# Fitting an antibody to the sulfur carrier ThiS

How does an antibody grip a surface where greasy side chains, exposed backbone and opposite charges lie close together? This site on the sulfur carrier protein ThiS from Verrucomicrobiales presents all three, mostly on loops and strands. Every structure and every gain, loss or tie described here is calculated rather than measured.

Target sequence: MQITLNGQPHELAATRSVEQLLQDVGLGGKPVVVELNLEAIFPRDFSTTQVNDGDRVEIVTLAAGG

Starting antibody Fv: VH: EVQLVESGGVLVKPGGSLKLSCAASGFTFSDYFMSWVRQTPEKRLEWVATILNSGSKKYYTDDVKGRFTVSRDNARNNLFLQMSHLRSEDTGIYYCSRGHLGQLFEFWGRGTTLTVSS VL: DIQMTQSPTSLSVSVGETVTITCRISENVYGYLAWYQQKEGKSPQLLVYAASNLADGVPSRFSGSGSGTQYSLKINSLQSEDFGNYYCQHSYEQPPTFGGGTKVEIK

Predicted complex (target, then binder):
């Protein structure tokens, strides 16, 4: 399946939670801001929010403050 | 440099309406989401509303839903807060902020003071 | 909503002293915690994000620490420009909420 991640095509082998996607891209356990299909996804909901084929995901790390 | 300048705060009677403005400069306004955060007379800080880059999505704290509308004019670099059915508990300083979807408030304006009183 | 309790509520200190402000939170926020400074008559400014990272331009005498349900802001060798109010803020869930504030004033 394919999503748009930070404006670029991104391939996924299977449906993923937001948490699993963060781990896949090396951001697991790091403080981030996530937007899924123009909706804010707060960290509490990362593990229960599913990323599906054709979704648009924006991830911004909070550690890059300057 | 990032600058955010709020205006429009005045004394308003309960039940009244008011529109606050925030003029932004020093960055590409349309690339950022914008938020309103207010400070009560007791100095407590409360997130009020956030609007996405294009204005397509808007988020509000429960207390203001149905009464406040956030909007933006990306051509003129302005953020707005239209308020109606004002209550005394809406009294405070209203700050315009550039940040991350209501999660981190990196830059704050100088604030504009709203007083709701009989 | 997540409840955030700051202690102390106020603090009288002299220049050069070390100050620790604590934020206790009703549930784990997993490091999604920021600290803000508000000097008298000014708007808040970001000091610390993601529990321990200093915002740009913040002096190294400030540090943030903690995990889980308890976080702290420390000011080593407090300077005269450090007097004001300090707020913690979580961003773990909607709505983001702030602590009640800590007033740091000159003794």
């Amino acid at each position: 399946m394919q999503i748009t991640l930070n404006g670029q095509p991104h391939e996924l082998a299977a449906t993923r939670s937001v948490e699993q996607l963060l781990q896949d891209v090396g951001l697991g356990g790091k403080p981030v801001v996530v937007e899924l299909n123009l909706e804010a996804i707060f960290p509490r909901d990362f593990s229960t929010t599913q990323v599906n084929d054709g979704d648009r995901v924006e991830i911004v790390t909070l550690a890059a403050g300057g | 440099e990032v600058q955010l300048v709020e205006s429009g705060g005045v004394l308003v009677k309960p039940g009244g309406s008011l529109k606050l403005s925030c003029a932004a400069s020093g960055f590409t306004f349309s690339d950022y989401f914008m938020s309103w955060v207010r400070q009560t007379p007791e100095k407590r800080l409360e997130w009020v509303a956030t609007i996405l880059n294009s204005g397509s999505k808007k988020y509000y704290t429960d207390d203001v839903k149905g009464r406040f509308t956030v909007s933006r004019d990306n051509a003129r670099n302005n953020l707005f807060l239209q308020m109606s059915h004002l209550r005394s508990e809406d009294t405070g300083i209203y700050y315009c902020s550039r940040g991350h979807l209501g999660q981190l408030f990196e830059f704050w304006g100088r604030g504009t003071t709203l007083t709701v009183s009989s | 909503d997540i409840q955030m309790t700051q202690s102390p509520t106020s603090l009288s200190v002299s220049v050069g002293e070390t100050v620790t402000i604590t934020c206790r939170i009703s549930e784990n926020v997993y490091g999604y915690l920021a600290w803000y400074q508000q000097k008298e008559g000014k708007s808040p400014q970001l000091l610390v994000y993601a529990a321990s990272n200093l915002a740009d331009g913040v002096p190294s005498r400030f540090s943030g620490s903690g995990s889980g349900t308890q976080y702290s802001l420390k000011i080593n060798s407090l300077q005269s420009e450090d007097f004001g109010n300090y707020y913690c803020q979580h961003s773990y869930e909607q709505p983001p909420t702030f602590g009640g504030g800590t007033k740091v004033e000159i003794k």

Numbering runs sequentially along each chain. Residues marked heavy-chain or light-chain belong to the antibody, and all others to ThiS.

## Light-chain Y32W and Y92V

What follows from enlarging one tyrosine and shrinking another? The variant is a poorer predicted binder than the starting design, which remains the running best. Originally, light-chain Tyr32 in CDR-L1 hydrogen-bonds to the backbone of Lys30 and Val32, while light-chain Tyr92 in CDR-L3 lies against Pro43 and Arg44. The variant has no reliable pose, so neither swap can be singled out.

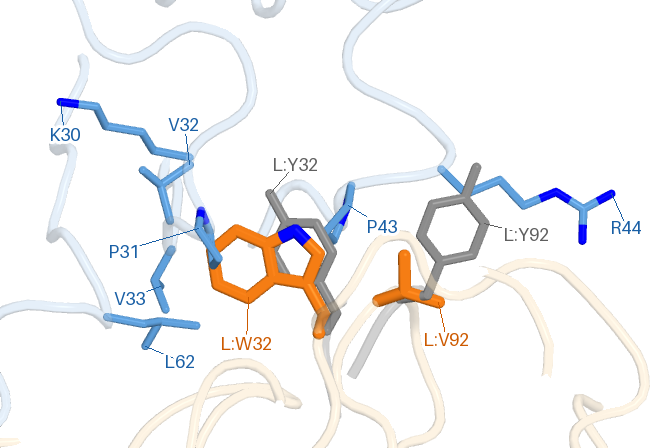
Light-chain Y32W and Y92V, overlaid on the earlier pose near Pro31, Pro43 and Arg44, with old side chains gray, new ones orange and target residues blue. Throughout, dashed lines are the polar contacts of just the one model drawn; the text counts only contacts that most of the models share.

## Light-chain S91D and Q94N

Does CDR-L3 accept an acid and a shorter amide? These swaps are predicted to impair binding and are dropped. Light-chain Ser91 grazes Phe42 and Pro43, and light-chain Gln94 rests against Phe42, but the variant cannot be placed with confidence. Burying a charge beside those nonpolar rings may be costly.

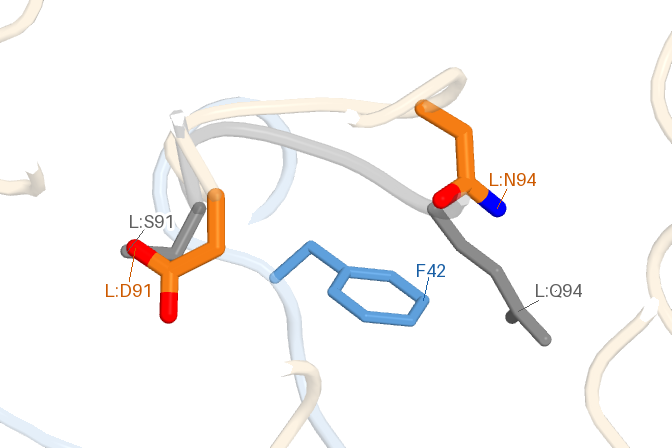
Light-chain S91D and Q94N beside Phe42.

## Heavy-chain N53R and Q103F, light-chain Q94N

How do a cation, a ring and a shorter amide fare together? This variant is a far better predicted binder and becomes the running best. In CDR-H2, heavy-chain Asn53 has no steady partner, whereas arginine forms a salt bridge with Glu35. In CDR-H3, heavy-chain Phe103 gives up glutamine's contact with Val33 but meets Phe42, which light-chain Asn94 also still touches. Charge pairing and aromatic packing plausibly help, though the pose shifts and the credit cannot be divided.

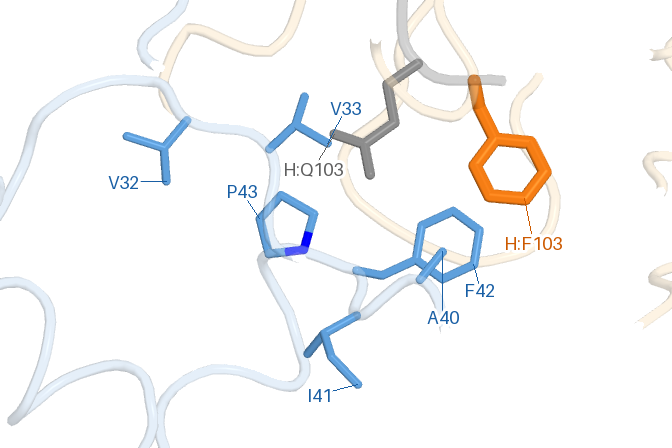
Heavy-chain Q103F near Val33, Ala40 and Phe42.

## Heavy-chain L52R and F103W, light-chain Y49D

What about another arginine, a larger ring and a framework acid? By the model, the variant is less likely to bind, so it is set aside. Heavy-chain Arg52 trades leucine's contact with Glu39 for a Glu35 salt bridge and a hydrogen bond to the Leu38 backbone. Heavy-chain Trp103 covers Ala40 and Phe42. Light-chain Asp49, however, only brushes Leu62, which tyrosine covers. Losing that nonpolar cover may outweigh the new bonds.

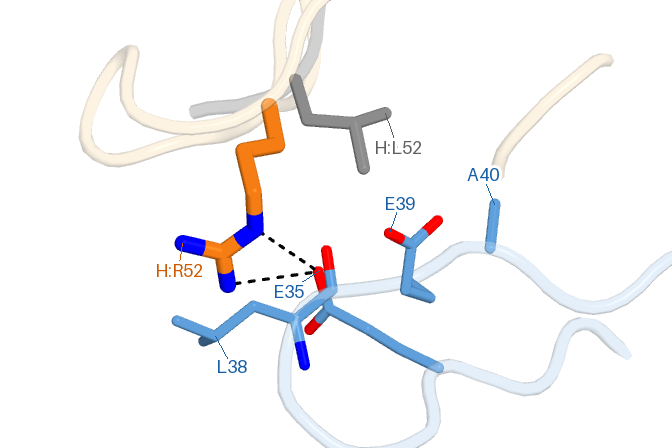
Heavy-chain L52R near Glu35, Leu38 and Glu39.

## Heavy-chain F33Q and light-chain N53P

What happens with glutamine in CDR-H1 and proline in CDR-L2? The pair is predicted to stabilize the complex and joins the running best. Heavy-chain Phe33 contacts Glu35 and Ala40, but glutamine just skims Ala40. Light-chain Pro53 still touches Ala64 but lacks asparagine's hydrogen bonds to the Leu62 and Ala64 backbone. These thinner contacts do not explain the gain.

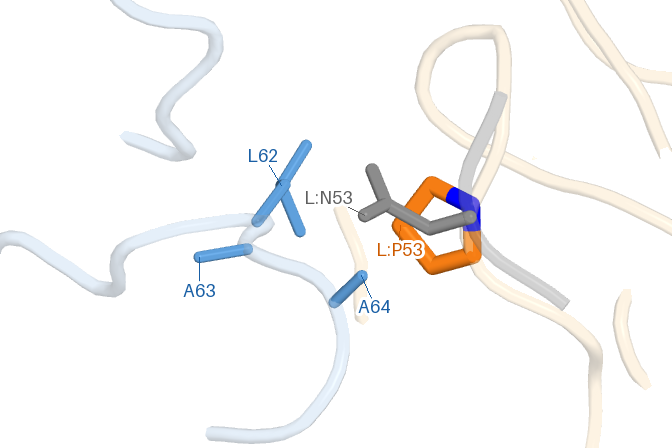
Light-chain N53P beside Leu62, Ala63 and Ala64.

## Heavy-chain L101G and light-chain Y92K

Can glycine and lysine replace leucine and tyrosine? The variant is a much poorer predicted binder and is discarded. In the running best, heavy-chain Leu101 in CDR-H3 meets Leu62, and light-chain Tyr92 lies against Pro43 and Arg44. No dependable pose survives the swaps. Glycine removes a hydrophobic side chain, and lysine could repel Arg44, so either might be responsible.

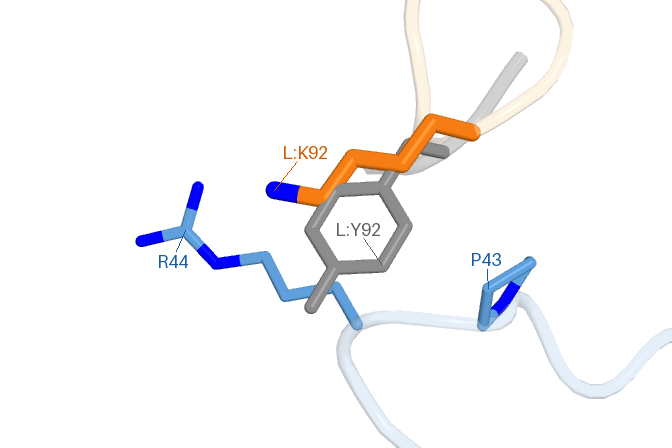
Light-chain Y92K beside Pro43 and Arg44.

## Light-chain N94R

Does a long cation suit this CDR-L3 position? The swap is predicted to destabilize the complex, so asparagine stays. Both side chains touch Phe42, but with arginine, heavy-chain Tyr59 loses Phe42 and heavy-chain Phe103 loses Ala40. The extra length may crowd the neighbors.

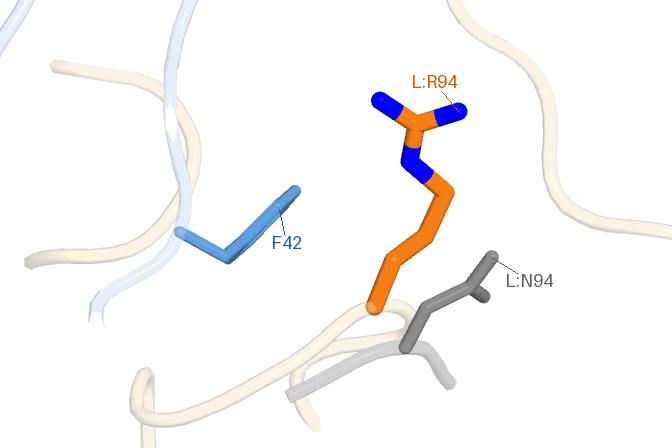
Light-chain N94R beside Phe42.

## Light-chain P96L

What does leucine do in place of this CDR-L3 proline? It is predicted to improve binding and enters the running best. Either residue contacts Phe42, but now heavy-chain Phe103 also reaches Ile41, and heavy-chain Arg53 reaches Leu38. Leucine probably fills the space beside Phe42 better, letting the heavy chain settle closer.

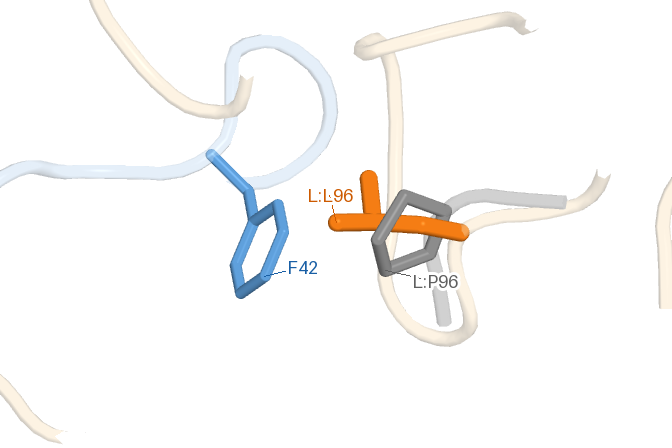
Light-chain P96L beside Phe42.

## Heavy-chain F103Y

Does adding a hydroxyl matter? Predicted binding is essentially unchanged, and phenylalanine is retained. Tyrosine keeps the contacts with Ala40 and Phe42 and adds a hydrogen bond to the Ala40 backbone, but loses Ile41. The polar gain and nonpolar loss appear to cancel.

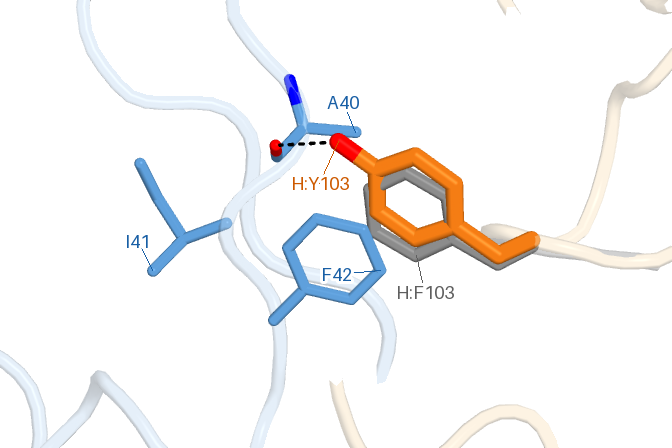
Heavy-chain F103Y against Ala40, Ile41 and Phe42.

## Light-chain Y32M, Y92F and L96Y

What if the light chain's rings are redistributed? The model finds this variant far less likely to bind, and the running best stands. Methionine lacks the hydroxyl with which light-chain Tyr32 can bond to the target backbone. Phenylalanine preserves the ring of light-chain Tyr92, while light-chain Tyr96 could crowd Phe42. Without a trustworthy pose, the cause remains uncertain.

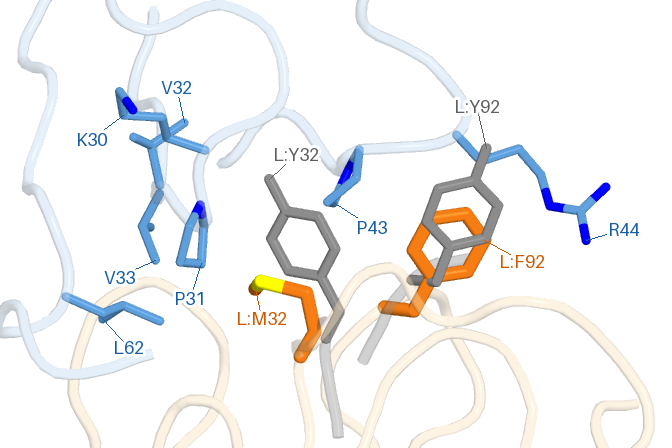
Light-chain Y32M and Y92F near Lys30, Val32, Pro43 and Arg44.

## Light-chain Y32V, Y92L and E93K

How do two aliphatic swaps and a charge reversal fare? They are predicted to impair binding severely and are not kept. Besides removing the tyrosines against Pro31 and Pro43, they replace light-chain Glu93, a salt-bridge partner of Arg44, with a like charge. The model finds no convincing pose, perhaps because packing and charge pairing suffer together.

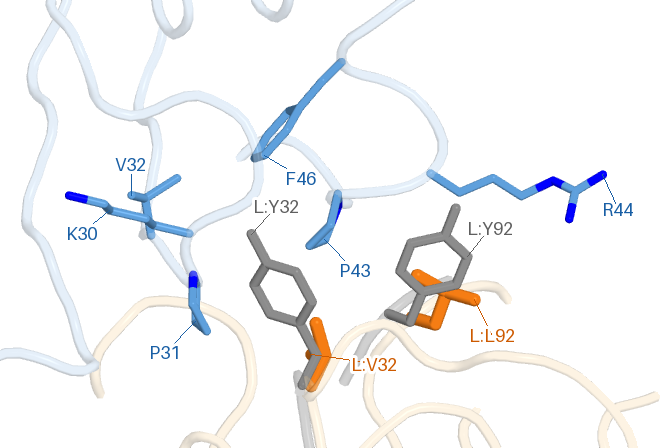
Light-chain Y32V and Y92L, overlaid on the earlier pose near Pro31, Pro43 and Arg44.

## Heavy-chain Y59H and light-chain P53A

What comes of two smaller side chains? The variant is about as good a predicted binder, leaving the running best in place. Heavy-chain His59 in CDR-H2 contacts Phe42 just as tyrosine does. Light-chain Pro53 by now only grazes Ala63 and Gly65, and alanine only grazes Ala64. Both positions seem to allow some latitude.

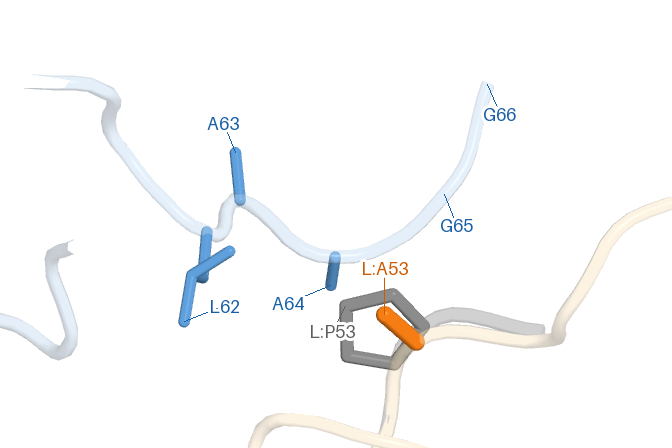
Light-chain P53A near Ala63, Ala64 and Gly65.

## Heavy-chain S56G and F103Y, light-chain L96N

How does the tyrosine swap fare alongside glycine and asparagine? The combination is predicted to destabilize the complex greatly and is dropped. Heavy-chain Gly56 loses serine's hydrogen bond to Glu39, and light-chain Asn96 scarcely reaches Phe42. Heavy-chain Tyr103 leaves Ala40, Ile41 and Phe42 for Val33 and Leu62, while heavy-chain Gln33 gains a hydrogen bond to Glu35. Since F103Y alone is neutral, suspicion falls on the other swaps or their interplay with it.

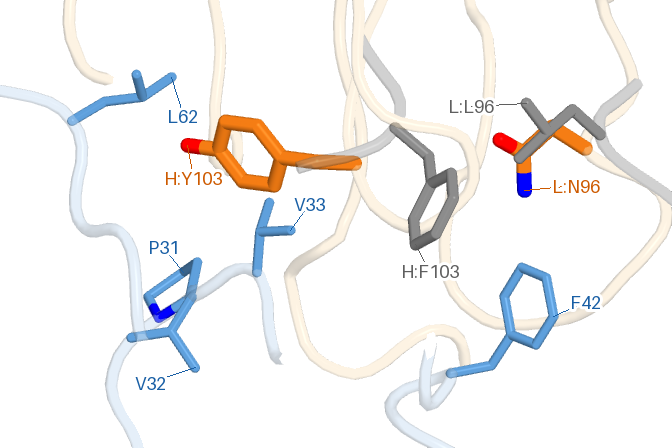
Heavy-chain F103Y and light-chain L96N near Val33, Phe42 and Leu62, with the old binder overlaid on the new pose.

## Heavy-chain R53N and F103L, light-chain N94E

What happens when asparagine returns, joined by leucine and glutamate? A far poorer predicted binder results, and the running best is unchanged. Heavy-chain Asn53 loses the Glu35 salt bridge, and heavy-chain Leu103 makes no lasting contact where phenylalanine spans Ala40 to Phe42. Light-chain Glu94 still touches Phe42, but light-chain Leu96 no longer does. Two anchors seem to give way at once.

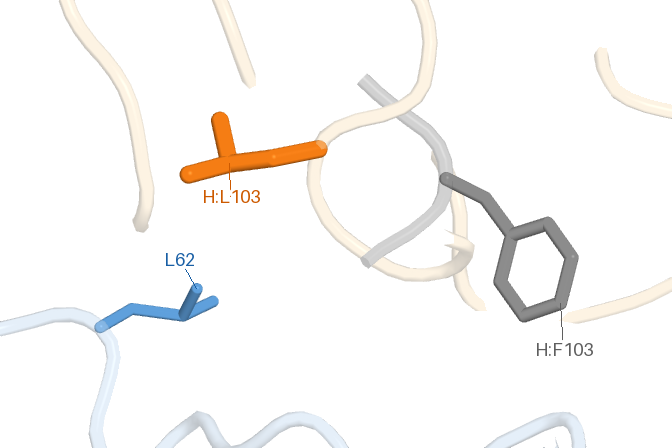
Heavy-chain F103L near Leu62, with the old binder overlaid on the new pose.

## Heavy-chain L52D and R53E

Can CDR-H2 carry two acids? By the model, binding becomes much less likely, so neither swap is kept. Heavy-chain Asp52 loses leucine's contact with Glu39 and only skims Leu38. Heavy-chain Glu53 puts negative charge beside Glu35, where arginine forms a salt bridge, and heavy-chain Phe103 loses Ile41. Repulsion from this acidic patch is a likely contributor.

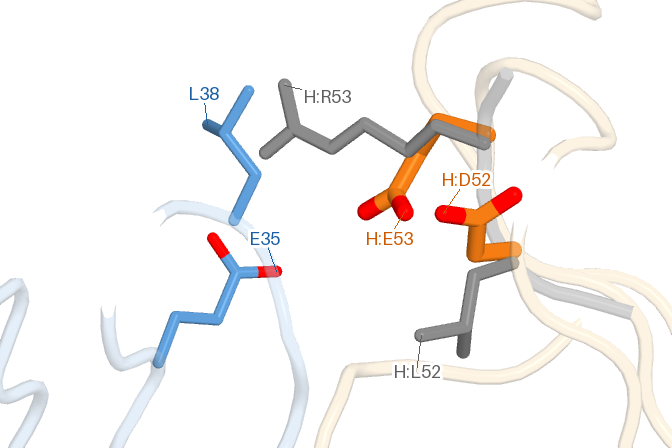
Heavy-chain R53E and L52D near Glu35 and Leu38, with the old binder overlaid on the new pose.

## The overall best design

The best design carries heavy-chain F33Q, N53R and Q103F with light-chain N53P, Q94N and P96L. It is a far better predicted binder than the start, with a confidently modelled interface.

Final sequence: VH: EVQLVESGGVLVKPGGSLKLSCAASGFTFSDYQMSWVRQTPEKRLEWVATILRSGSKKYYTDDVKGRFTVSRDNARNNLFLQMSHLRSEDTGIYYCSRGHLGFLFEFWGRGTTLTVSS VL: DIQMTQSPTSLSVSVGETVTITCRISENVYGYLAWYQQKEGKSPQLLVYAASPLADGVPSRFSGSGSGTQYSLKINSLQSEDFGNYYCQHSYENPLTFGGGTKVEIK

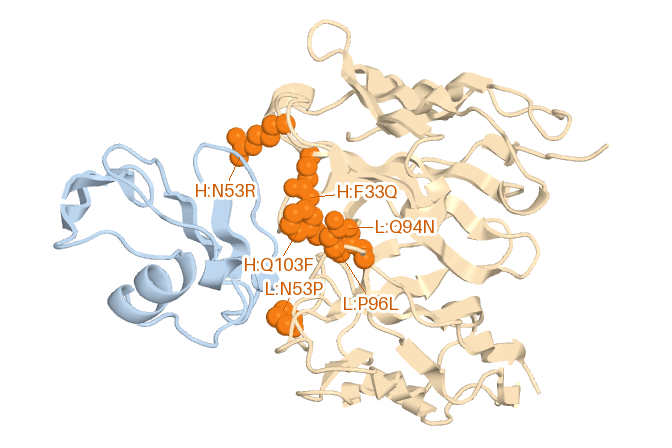
The final complex, with the target pale blue, the binder pale orange and side chains that differ from the start as orange spheres.

## What ThiS wants from a binder

The predictions favor a snug, largely nonpolar cradle around Phe42: phenylalanine or tyrosine at heavy-chain 103, leucine at light-chain 96, a ring at heavy-chain 59, and compact asparagine rather than arginine at light-chain 94.

They also favor matching charges on either side. Heavy-chain Arg53 pairs with Glu35 and heavy-chain Ser56 hydrogen-bonds to Glu39, while light-chain Glu27 and Glu93 pair with Arg44. Heavy-chain Leu101 and light-chain Tyr49 supply nonpolar cover for Leu62.

Light-chain Tyr32 and Tyr92 combine ring packing with hydrogen bonds to the target backbone. Every variant replacing either loses a reliable pose, though neither is changed alone. The predictions argue for keeping both, and against acids near Glu35, cations near Arg44, and stripping nonpolar cover from Phe42 or Leu62.